Biochemist: The target is phosphoribosylaminoimidazole synthetase from Bacillales.

Target sequence: MKVRCITDDGYLFSPRKVREGYNQKTTYNGIEVNRDYNVYGILFYEDGLRYLLFDDYETPYWYPAELFEVIENKIPETWYYKFYGYDEEGISAIWGYDELVHSEKHFDGLSEQEPEEIELFLKIKKEMYN

Starting minibinder: MSIFDRLRQTFDPATFRAARRYLFARRRGVPPDEAVAEALAANPGVTFDPDTLALLEAFDREFRRR

Modelled complex:
Amino acid sequence: MKVRCITDDGYLFSPRKVREGYNQKTTYNGIEVNRDYNVYGILFYEDGLRYLLFDDYETPYWYPAELFEVIENKIPETWYYKFYGYDEEGISAIWGYDELVHSEKHFDGLSEQEPEEIELFLKIKKEMYN
Amino acid sequence: MSIFDRLRQTFDPATFRAARRYLFARRRGVPPDEAVAEALAANPGVTFDPDTLALLEAFDREFRRR
């Protein structure tokens, strides 16, 4: 799956996301308008979908889906899916490679920039869209 | 908003990667001067000016308390 950045601010955020503290003036410095990014995971979290990208900071990072247009909609056949149900806070669903979906250590460590989890991501990235 | 979100808002991509390396070295117990050396050695072309060093010290105090 590949997406193209159409904005780097919160202009397209839903009314729900705005009420939850996102605003239309937020800027995302790790992406550039008109640049294409491979998607390494999809998360439904609180306010909507997020994409796991390898951004211009050379880091795995979760970005709101509203910032992008889908230009290739095929999802890797090796991905897993898990639905957690809905609650007031937290993750409702995740799509992605095995460790992203099944290892809480990997998911949390990736969000916290833990070096060993970033290295695992880079190994998987190297083969996912090769 | 995480500490790494704030680092991204503060620094360009190359300086961000060096700052991240510095913070994790400090969390391992590496002394500040050696952590600077490790971060800059791993990120050729990056320098830490005095304002950057002051910001890194503040970020380090927050990060090590986690």

Structural biologist: Every structure and every effect on binding discussed here is computed rather than measured.

Biochemist: The first round is P13L. The binder's Pro13, in helix 2, rests against the target's Asp56 and Tyr57. What does leucine do?

Structural biologist: It is predicted to be deleterious, so the starting sequence remains the working design. No reliable binding pose emerges. Proline's compact ring may fit this target loop better than a longer side chain.

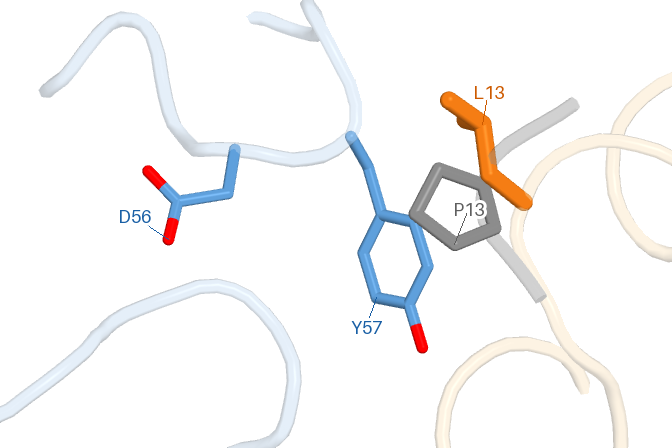
P13L beside the target's Asp56 and Tyr57, with the old side chain gray, the new one orange and target residues blue. These views use one predicted model apiece and draw its polar contacts as dashes; the text counts only contacts that most of the models share.

Biochemist: Next come R8K and F24W. Arg8, in binder helix 1, forms a salt bridge with the target's Asp55, packs against Tyr57 and Tyr61, and hydrogen-bonds to Tyr57, Thr59 and Tyr63. Phe24, in binder helix 2, lies across target residues Gln113, Glu114 and Pro115.

Structural biologist: The pair is predicted to be strongly beneficial, and both enter the working design. Lys8 keeps the salt bridge and tyrosine packing, loses the bond to the target's Tyr63 and adds a backbone bond to its Asn29. Trp24 extends the packing to the target's Glu112 and hydrogen-bonds to the backbone of Glu112 and Gln113, which phenylalanine's ring cannot do. The binder's Ser2 and Asp5 gain bonds to the target's Tyr61, and Arg17 to its Tyr57, while Arg27 loses a salt bridge to its Glu114. Either mutation could be responsible for the gain.

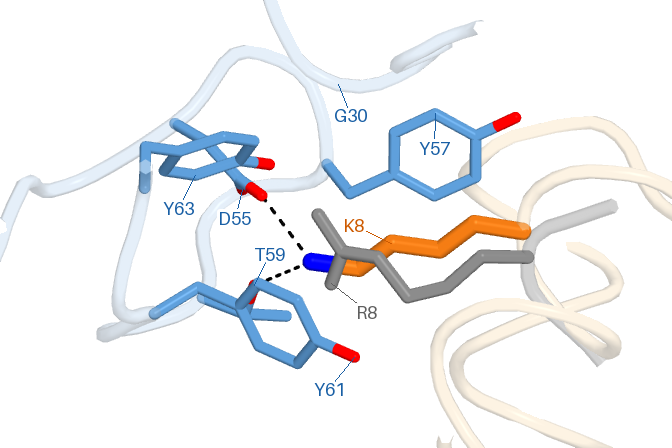
R8K among the target's Asp55, Tyr57, Thr59, Tyr61 and Tyr63.

Biochemist: What about D12N? The binder's Asp12, in a loop, only grazes the target's Tyr57.

Structural biologist: That is predicted to be neutral and is not kept. Asparagine is just as peripheral, so the charge here seems unimportant.

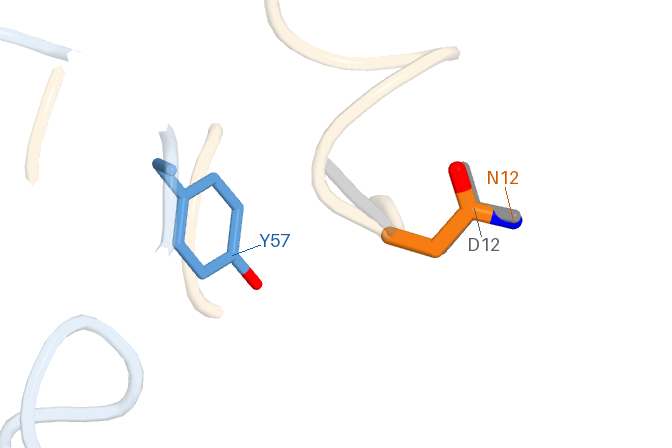
D12N near the target's Tyr57.

Biochemist: Now F4Q with K8W. Phe4, in binder helix 1, packs against the target's Tyr61, Glu112 and Gln113, while Lys8 pairs with its Asp55.

Structural biologist: Together they are predicted to be strongly deleterious, with no dependable pose. Losing the aromatic ring, the positive charge or both could explain it.

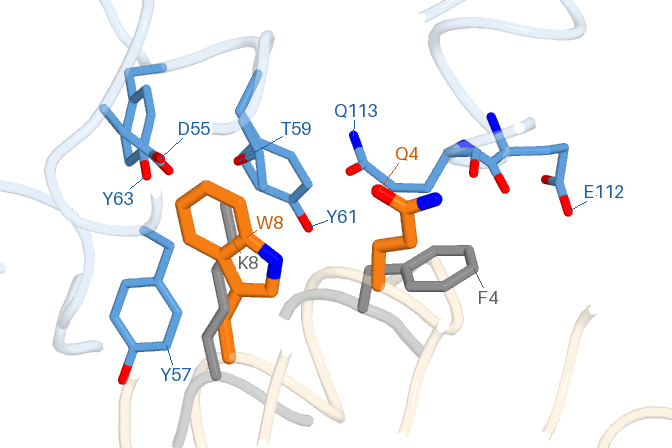
F4Q and K8W overlaid on the earlier pose, near the target's Asp55, Tyr61, Glu112 and Gln113.

Biochemist: And K8R with R27K? Lys8 sits between the target's Tyr57 and Tyr61, and Arg27, in binder helix 2, just brushes its Glu112.

Structural biologist: This combination is predicted to be deleterious. Arg8 retains the salt bridge and reaches the target's Tyr63, but lacks the bonds to its Asn29 and Thr59. The binder's Ser2 and Asp5 also give up their recently gained bonds to the target's Tyr61, and Lys27 makes no lasting contact. Lysine's smaller tip may let helix 1 sit better, though two residues change at once.

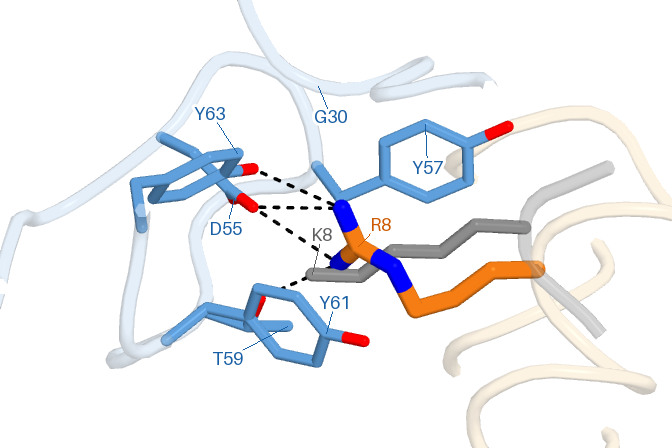
K8R among the target's Asp55, Tyr57, Thr59, Tyr61 and Tyr63.

Biochemist: How does R27T fare alone, given Arg27's marginal contact with the target's Glu112?

Structural biologist: It is predicted to be neutral, and arginine stays. Threonine has no stable partner on the target. This tolerance suggests that position 8 accounts for the previous round's loss.

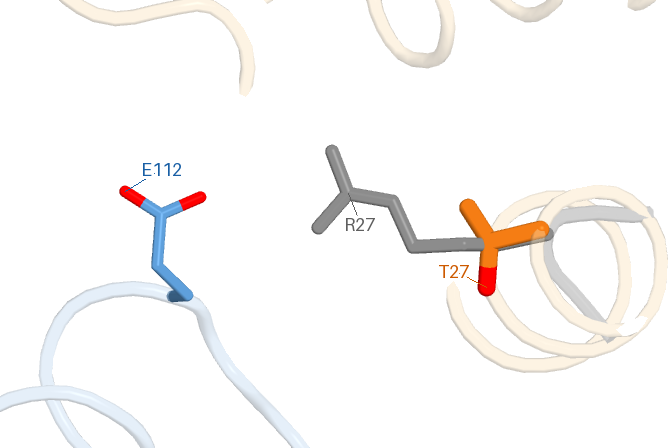
R27T near the target's Glu112.

Biochemist: Then K8A, at the binder lysine that reaches the target's Asp55, Tyr57, Thr59 and Tyr61.

Structural biologist: The mutation is predicted to be strongly deleterious, leaving no convincing pose. This isolates the side chain's importance. Lysine offers a hydrocarbon stem for the tyrosine rings and a charged tip for the aspartate, and alanine probably replaces neither.

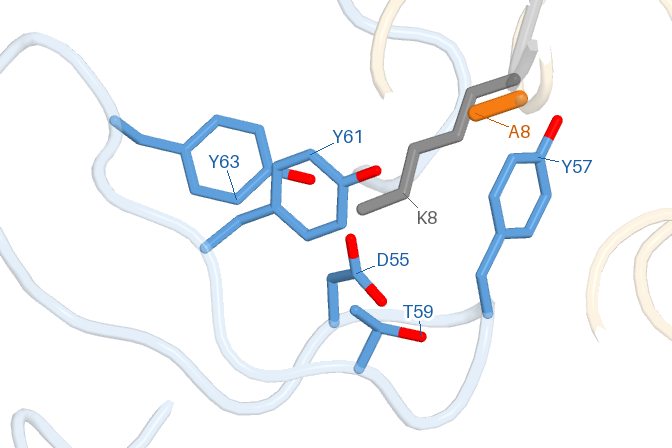
K8A facing the target's Asp55, Tyr57, Thr59, Tyr61 and Tyr63.

Biochemist: What happens with F16Y? Phe16, in binder helix 2, leans on the target's Tyr57 and Thr59.

Structural biologist: Tyrosine is predicted to be beneficial and joins the working design. The ring preserves that packing while the hydroxyl hydrogen-bonds to the target's Gln113. One residue now links two separate stretches of the target, which likely explains the gain.

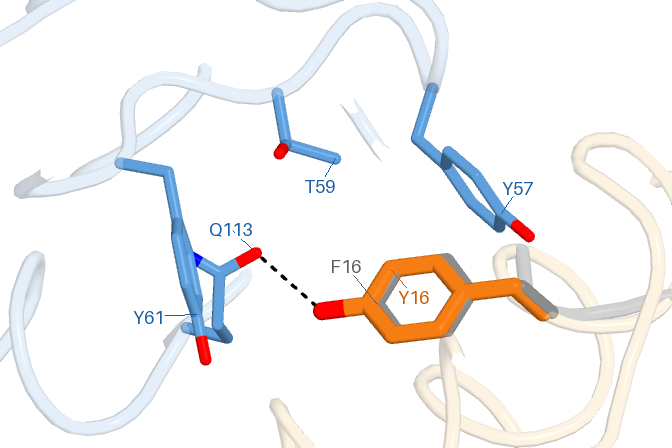
F16Y with the target's Tyr57, Thr59, Tyr61 and Gln113.

Biochemist: The next round combines R28K, in binder helix 2, and V30A, in the following loop. Neither original residue touches the target consistently.

Structural biologist: They are predicted to be beneficial, and both carry forward. Lys28 forms a salt bridge with the target's Glu116, while Ala30 makes no regular contact. The new charge pair is a plausible cause, but neither mutation is assessed alone.

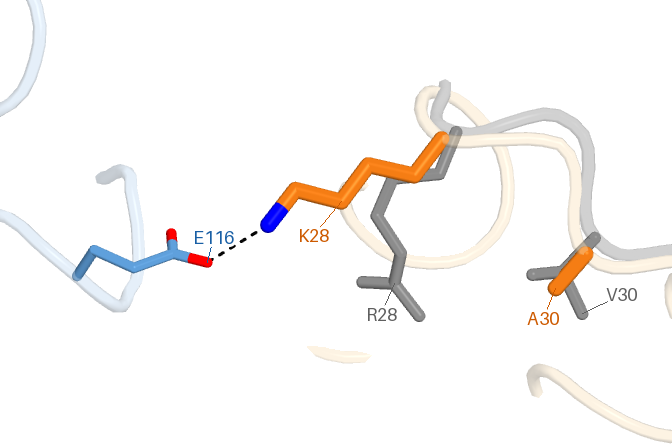
R28K and V30A with the target's Glu116.

Biochemist: Consider F4R with K8Y. The binder's Phe4 and Lys8 both pack against the target's Tyr61, and the lysine engages its Asp55.

Structural biologist: These are predicted to be strongly deleterious, and the pose becomes uncertain. Tyrosine cannot form lysine's salt bridge, and a positive charge at binder position 4 apparently does not compensate.

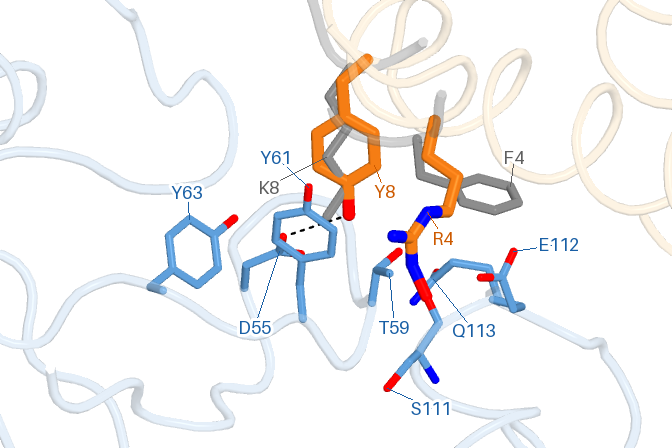
F4R and K8Y near the target's Asp55, Tyr61, Glu112 and Gln113.

Biochemist: And Q9T with Y16V? Gln9, in binder helix 1, now skims the target's Thr27 and Asn29, while Tyr16 spans its Tyr57, Thr59 and Gln113.

Structural biologist: The result is predicted to be strongly deleterious, without a trustworthy pose. I suspect valine is too short for that span, though Thr9 may contribute.

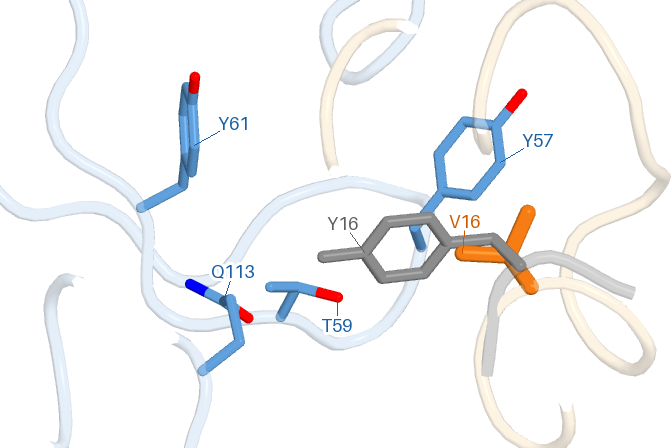
Y16V near the target's Tyr57, Thr59, Tyr61 and Gln113.

Biochemist: What of Y16L with R27Y? Tyr16 makes those same contacts, and in the working design Arg27 now forms a salt bridge with the target's Glu112.

Structural biologist: This pairing is also predicted to be strongly deleterious, with no settled pose. Leucine lacks both the flat ring and the hydroxyl. Binder position 27 tolerates threonine in an earlier background, so I lean toward position 16 as the cause, but a bulky Tyr27 could also interfere.

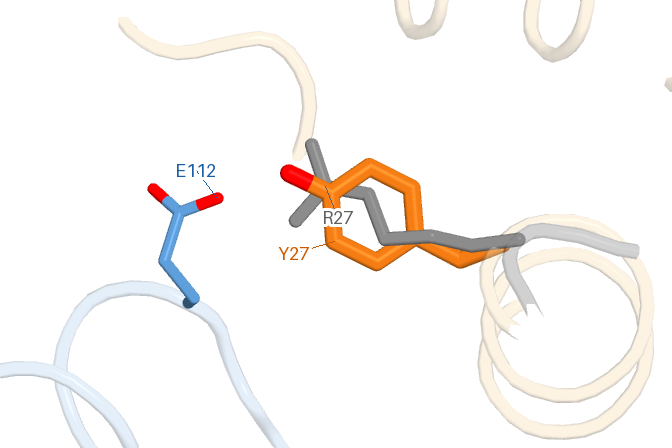
R27Y overlaid on the earlier pose, near the target's Glu112.

Biochemist: Now P13Y, where the binder's proline sits against the target's Tyr57.

Structural biologist: It is predicted to be strongly deleterious. Tyr13 still touches the target's Tyr57 and adds packing and a hydrogen bond with its Glu58, but the binder's Arg17 loses its bond to the Tyr57 backbone. Those contacts hardly explain so large a loss. Since leucine also fares poorly, proline's small size or rigidity may matter.

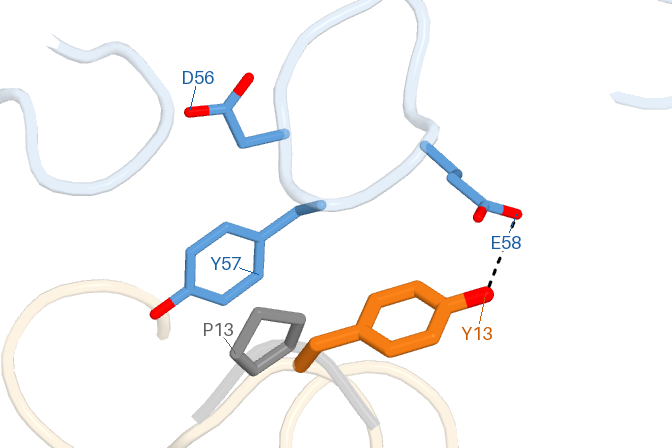
P13Y beside the target's Asp56, Tyr57 and Glu58.

Biochemist: Take K8E with R17L. Lys8 pairs with the target's Asp55, and Arg17, in binder helix 2, bonds to its Tyr57 backbone.

Structural biologist: The two are predicted to be strongly deleterious, and no credible pose results. Glutamate would face a like charge, and leucine's side chain cannot donate a hydrogen bond. Either could hurt.

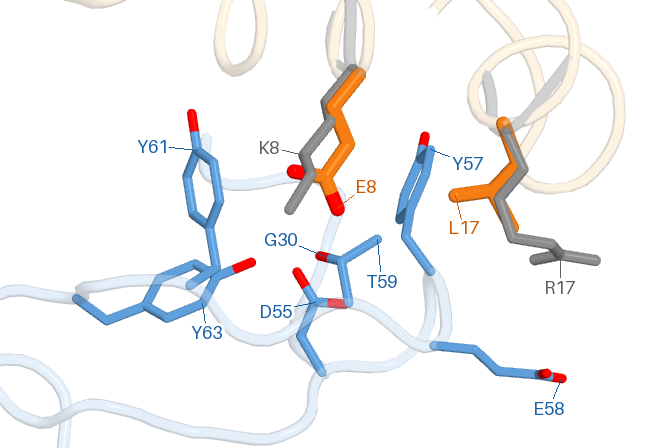
K8E and R17L overlaid on the earlier pose, near the target's Asp55, Tyr57 and Glu58.

Biochemist: How about F11W? This binder loop residue hydrogen-bonds through its backbone to the target's Tyr57.

Structural biologist: The swap is predicted to be neutral, so phenylalanine stays. Tryptophan retains the bond, as one would expect for a main-chain contact.

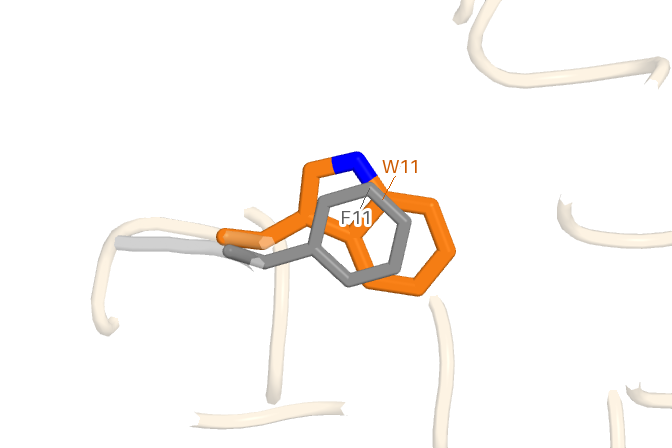
F11W, with no target residue close enough to be drawn.

Biochemist: And K8E with Q9E? The binder's Lys8 meets the target's Asp55, while Gln9 lightly touches its Thr27 and Asn29.

Structural biologist: That is predicted to be strongly deleterious, again with no reliable pose. Adding negative charges while removing a positive one probably suits this acidic surface poorly, though Glu9's share is unknown.

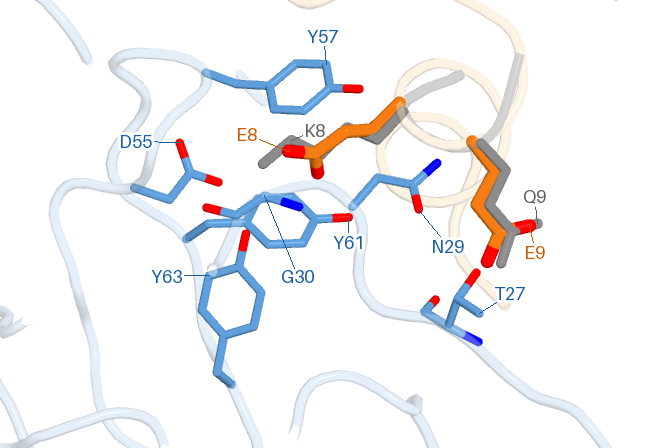
K8E and Q9E overlaid on the earlier pose, near the target's Thr27, Asn29 and Asp55.

Biochemist: Next, D5S with K8Q. Asp5, in binder helix 1, packs against the target's Tyr61 and bonds to it through both backbone and side chain. Lys8 touches that ring too, besides Asp55.

Structural biologist: They are predicted to be strongly deleterious. Ser5 keeps only the backbone bond. Gln8 makes a hydrogen bond to the target's Asp55 in place of the salt bridge and loses its Thr59 and Tyr61. The binder's Phe4 also leaves that tyrosine, although Arg20 gains a bond to the target's Thr59. Both the weaker pairing and the loosened hold on Tyr61 probably count.

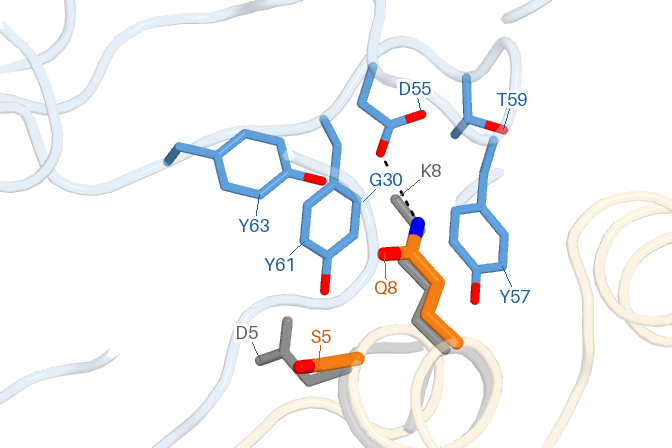
D5S and K8Q near the target's Asp55, Tyr57, Thr59 and Tyr61.

Biochemist: What about Y16F with R20K? Tyr16 and Arg20, both in binder helix 2, hydrogen-bond to the target's Gln113, and Arg20 packs against Gln113 and Ile118.

Structural biologist: The combination is predicted to be strongly deleterious. Phe16 keeps its packing but loses the hydrogen bond. Lys20 holds the target's Gln113 but not its Ile118, and Lys8 gains a bond to its Tyr63. Removing the hydroxyl undoes an earlier gain, so it likely explains part of this, and Lys20 may add to it.

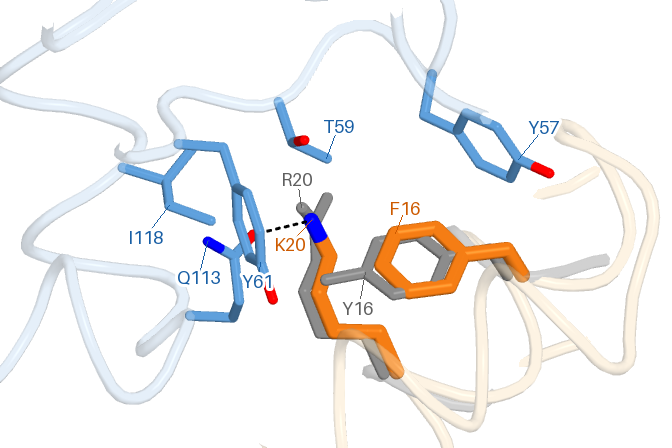
Y16F and R20K near the target's Tyr57, Thr59, Gln113 and Ile118.

Biochemist: And R20V alone, replacing the binder arginine that contacts the target's Gln113 and Ile118?

Structural biologist: Valine is predicted to be beneficial and is adopted. It simply packs against the target's Gln113, without the hydrogen bond or the Ile118 contact, while the binder's Arg17 gains packing on the target's Thr59. The contacts do not fully explain this. A compact side chain may be easier to seat here than a long, flexible, charged one.

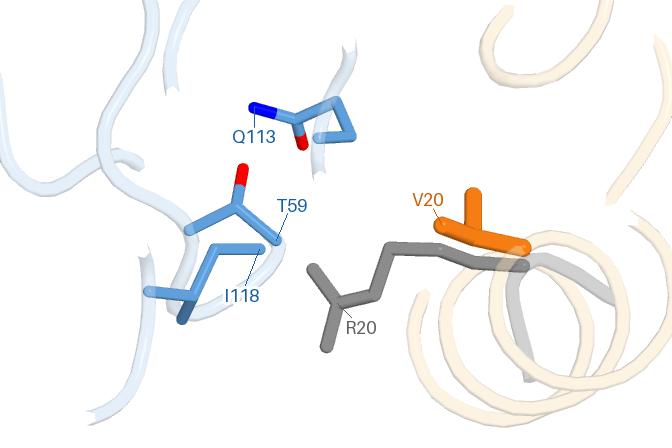
R20V near the target's Thr59, Gln113 and Ile118.

Biochemist: Which design comes out best overall?

Structural biologist: The one carrying R8K, F16Y, R20V, F24W, R28K and V30A. It has a confidently modelled interface and is predicted to be far better than the start.

Final sequence: MSIFDRLKQTFDPATYRAAVRYLWARRKGAPPDEAVAEALAANPGVTFDPDTLALLEAFDREFRRR

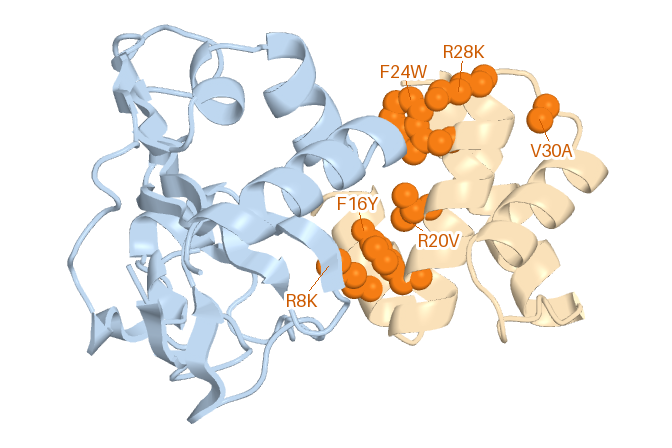
The final complex, with the target pale blue, the binder pale orange and side chains that differ from the start as orange spheres.

Biochemist: So what does this target want from a binder?

Structural biologist: The predictions favor gripping two regions together. At the target's Asp55, Tyr57, Thr59 and Tyr61, they favor lysine at binder position 8, supplying charge and packing, with compact Pro13 alongside. The binder's Phe4, Asp5 and Arg17 support this patch, though none is changed alone. Tyrosine at binder position 16 links it to the target's Gln113.

Along the target's stretch from Glu112 to Glu116, they favor valine at binder position 20. Trp24, with its broad ring and hydrogen-bond donor, and Lys28, with its positive charge, also appear well suited, although each arrives with another mutation. Binder positions 11, 12 and 27 accept some changes with little effect.

The predictions argue against uncharged or acidic residues at binder position 8, bulky ones at 13 and, less certainly, aliphatic ones at 16. They also show that added contacts need not make a better design.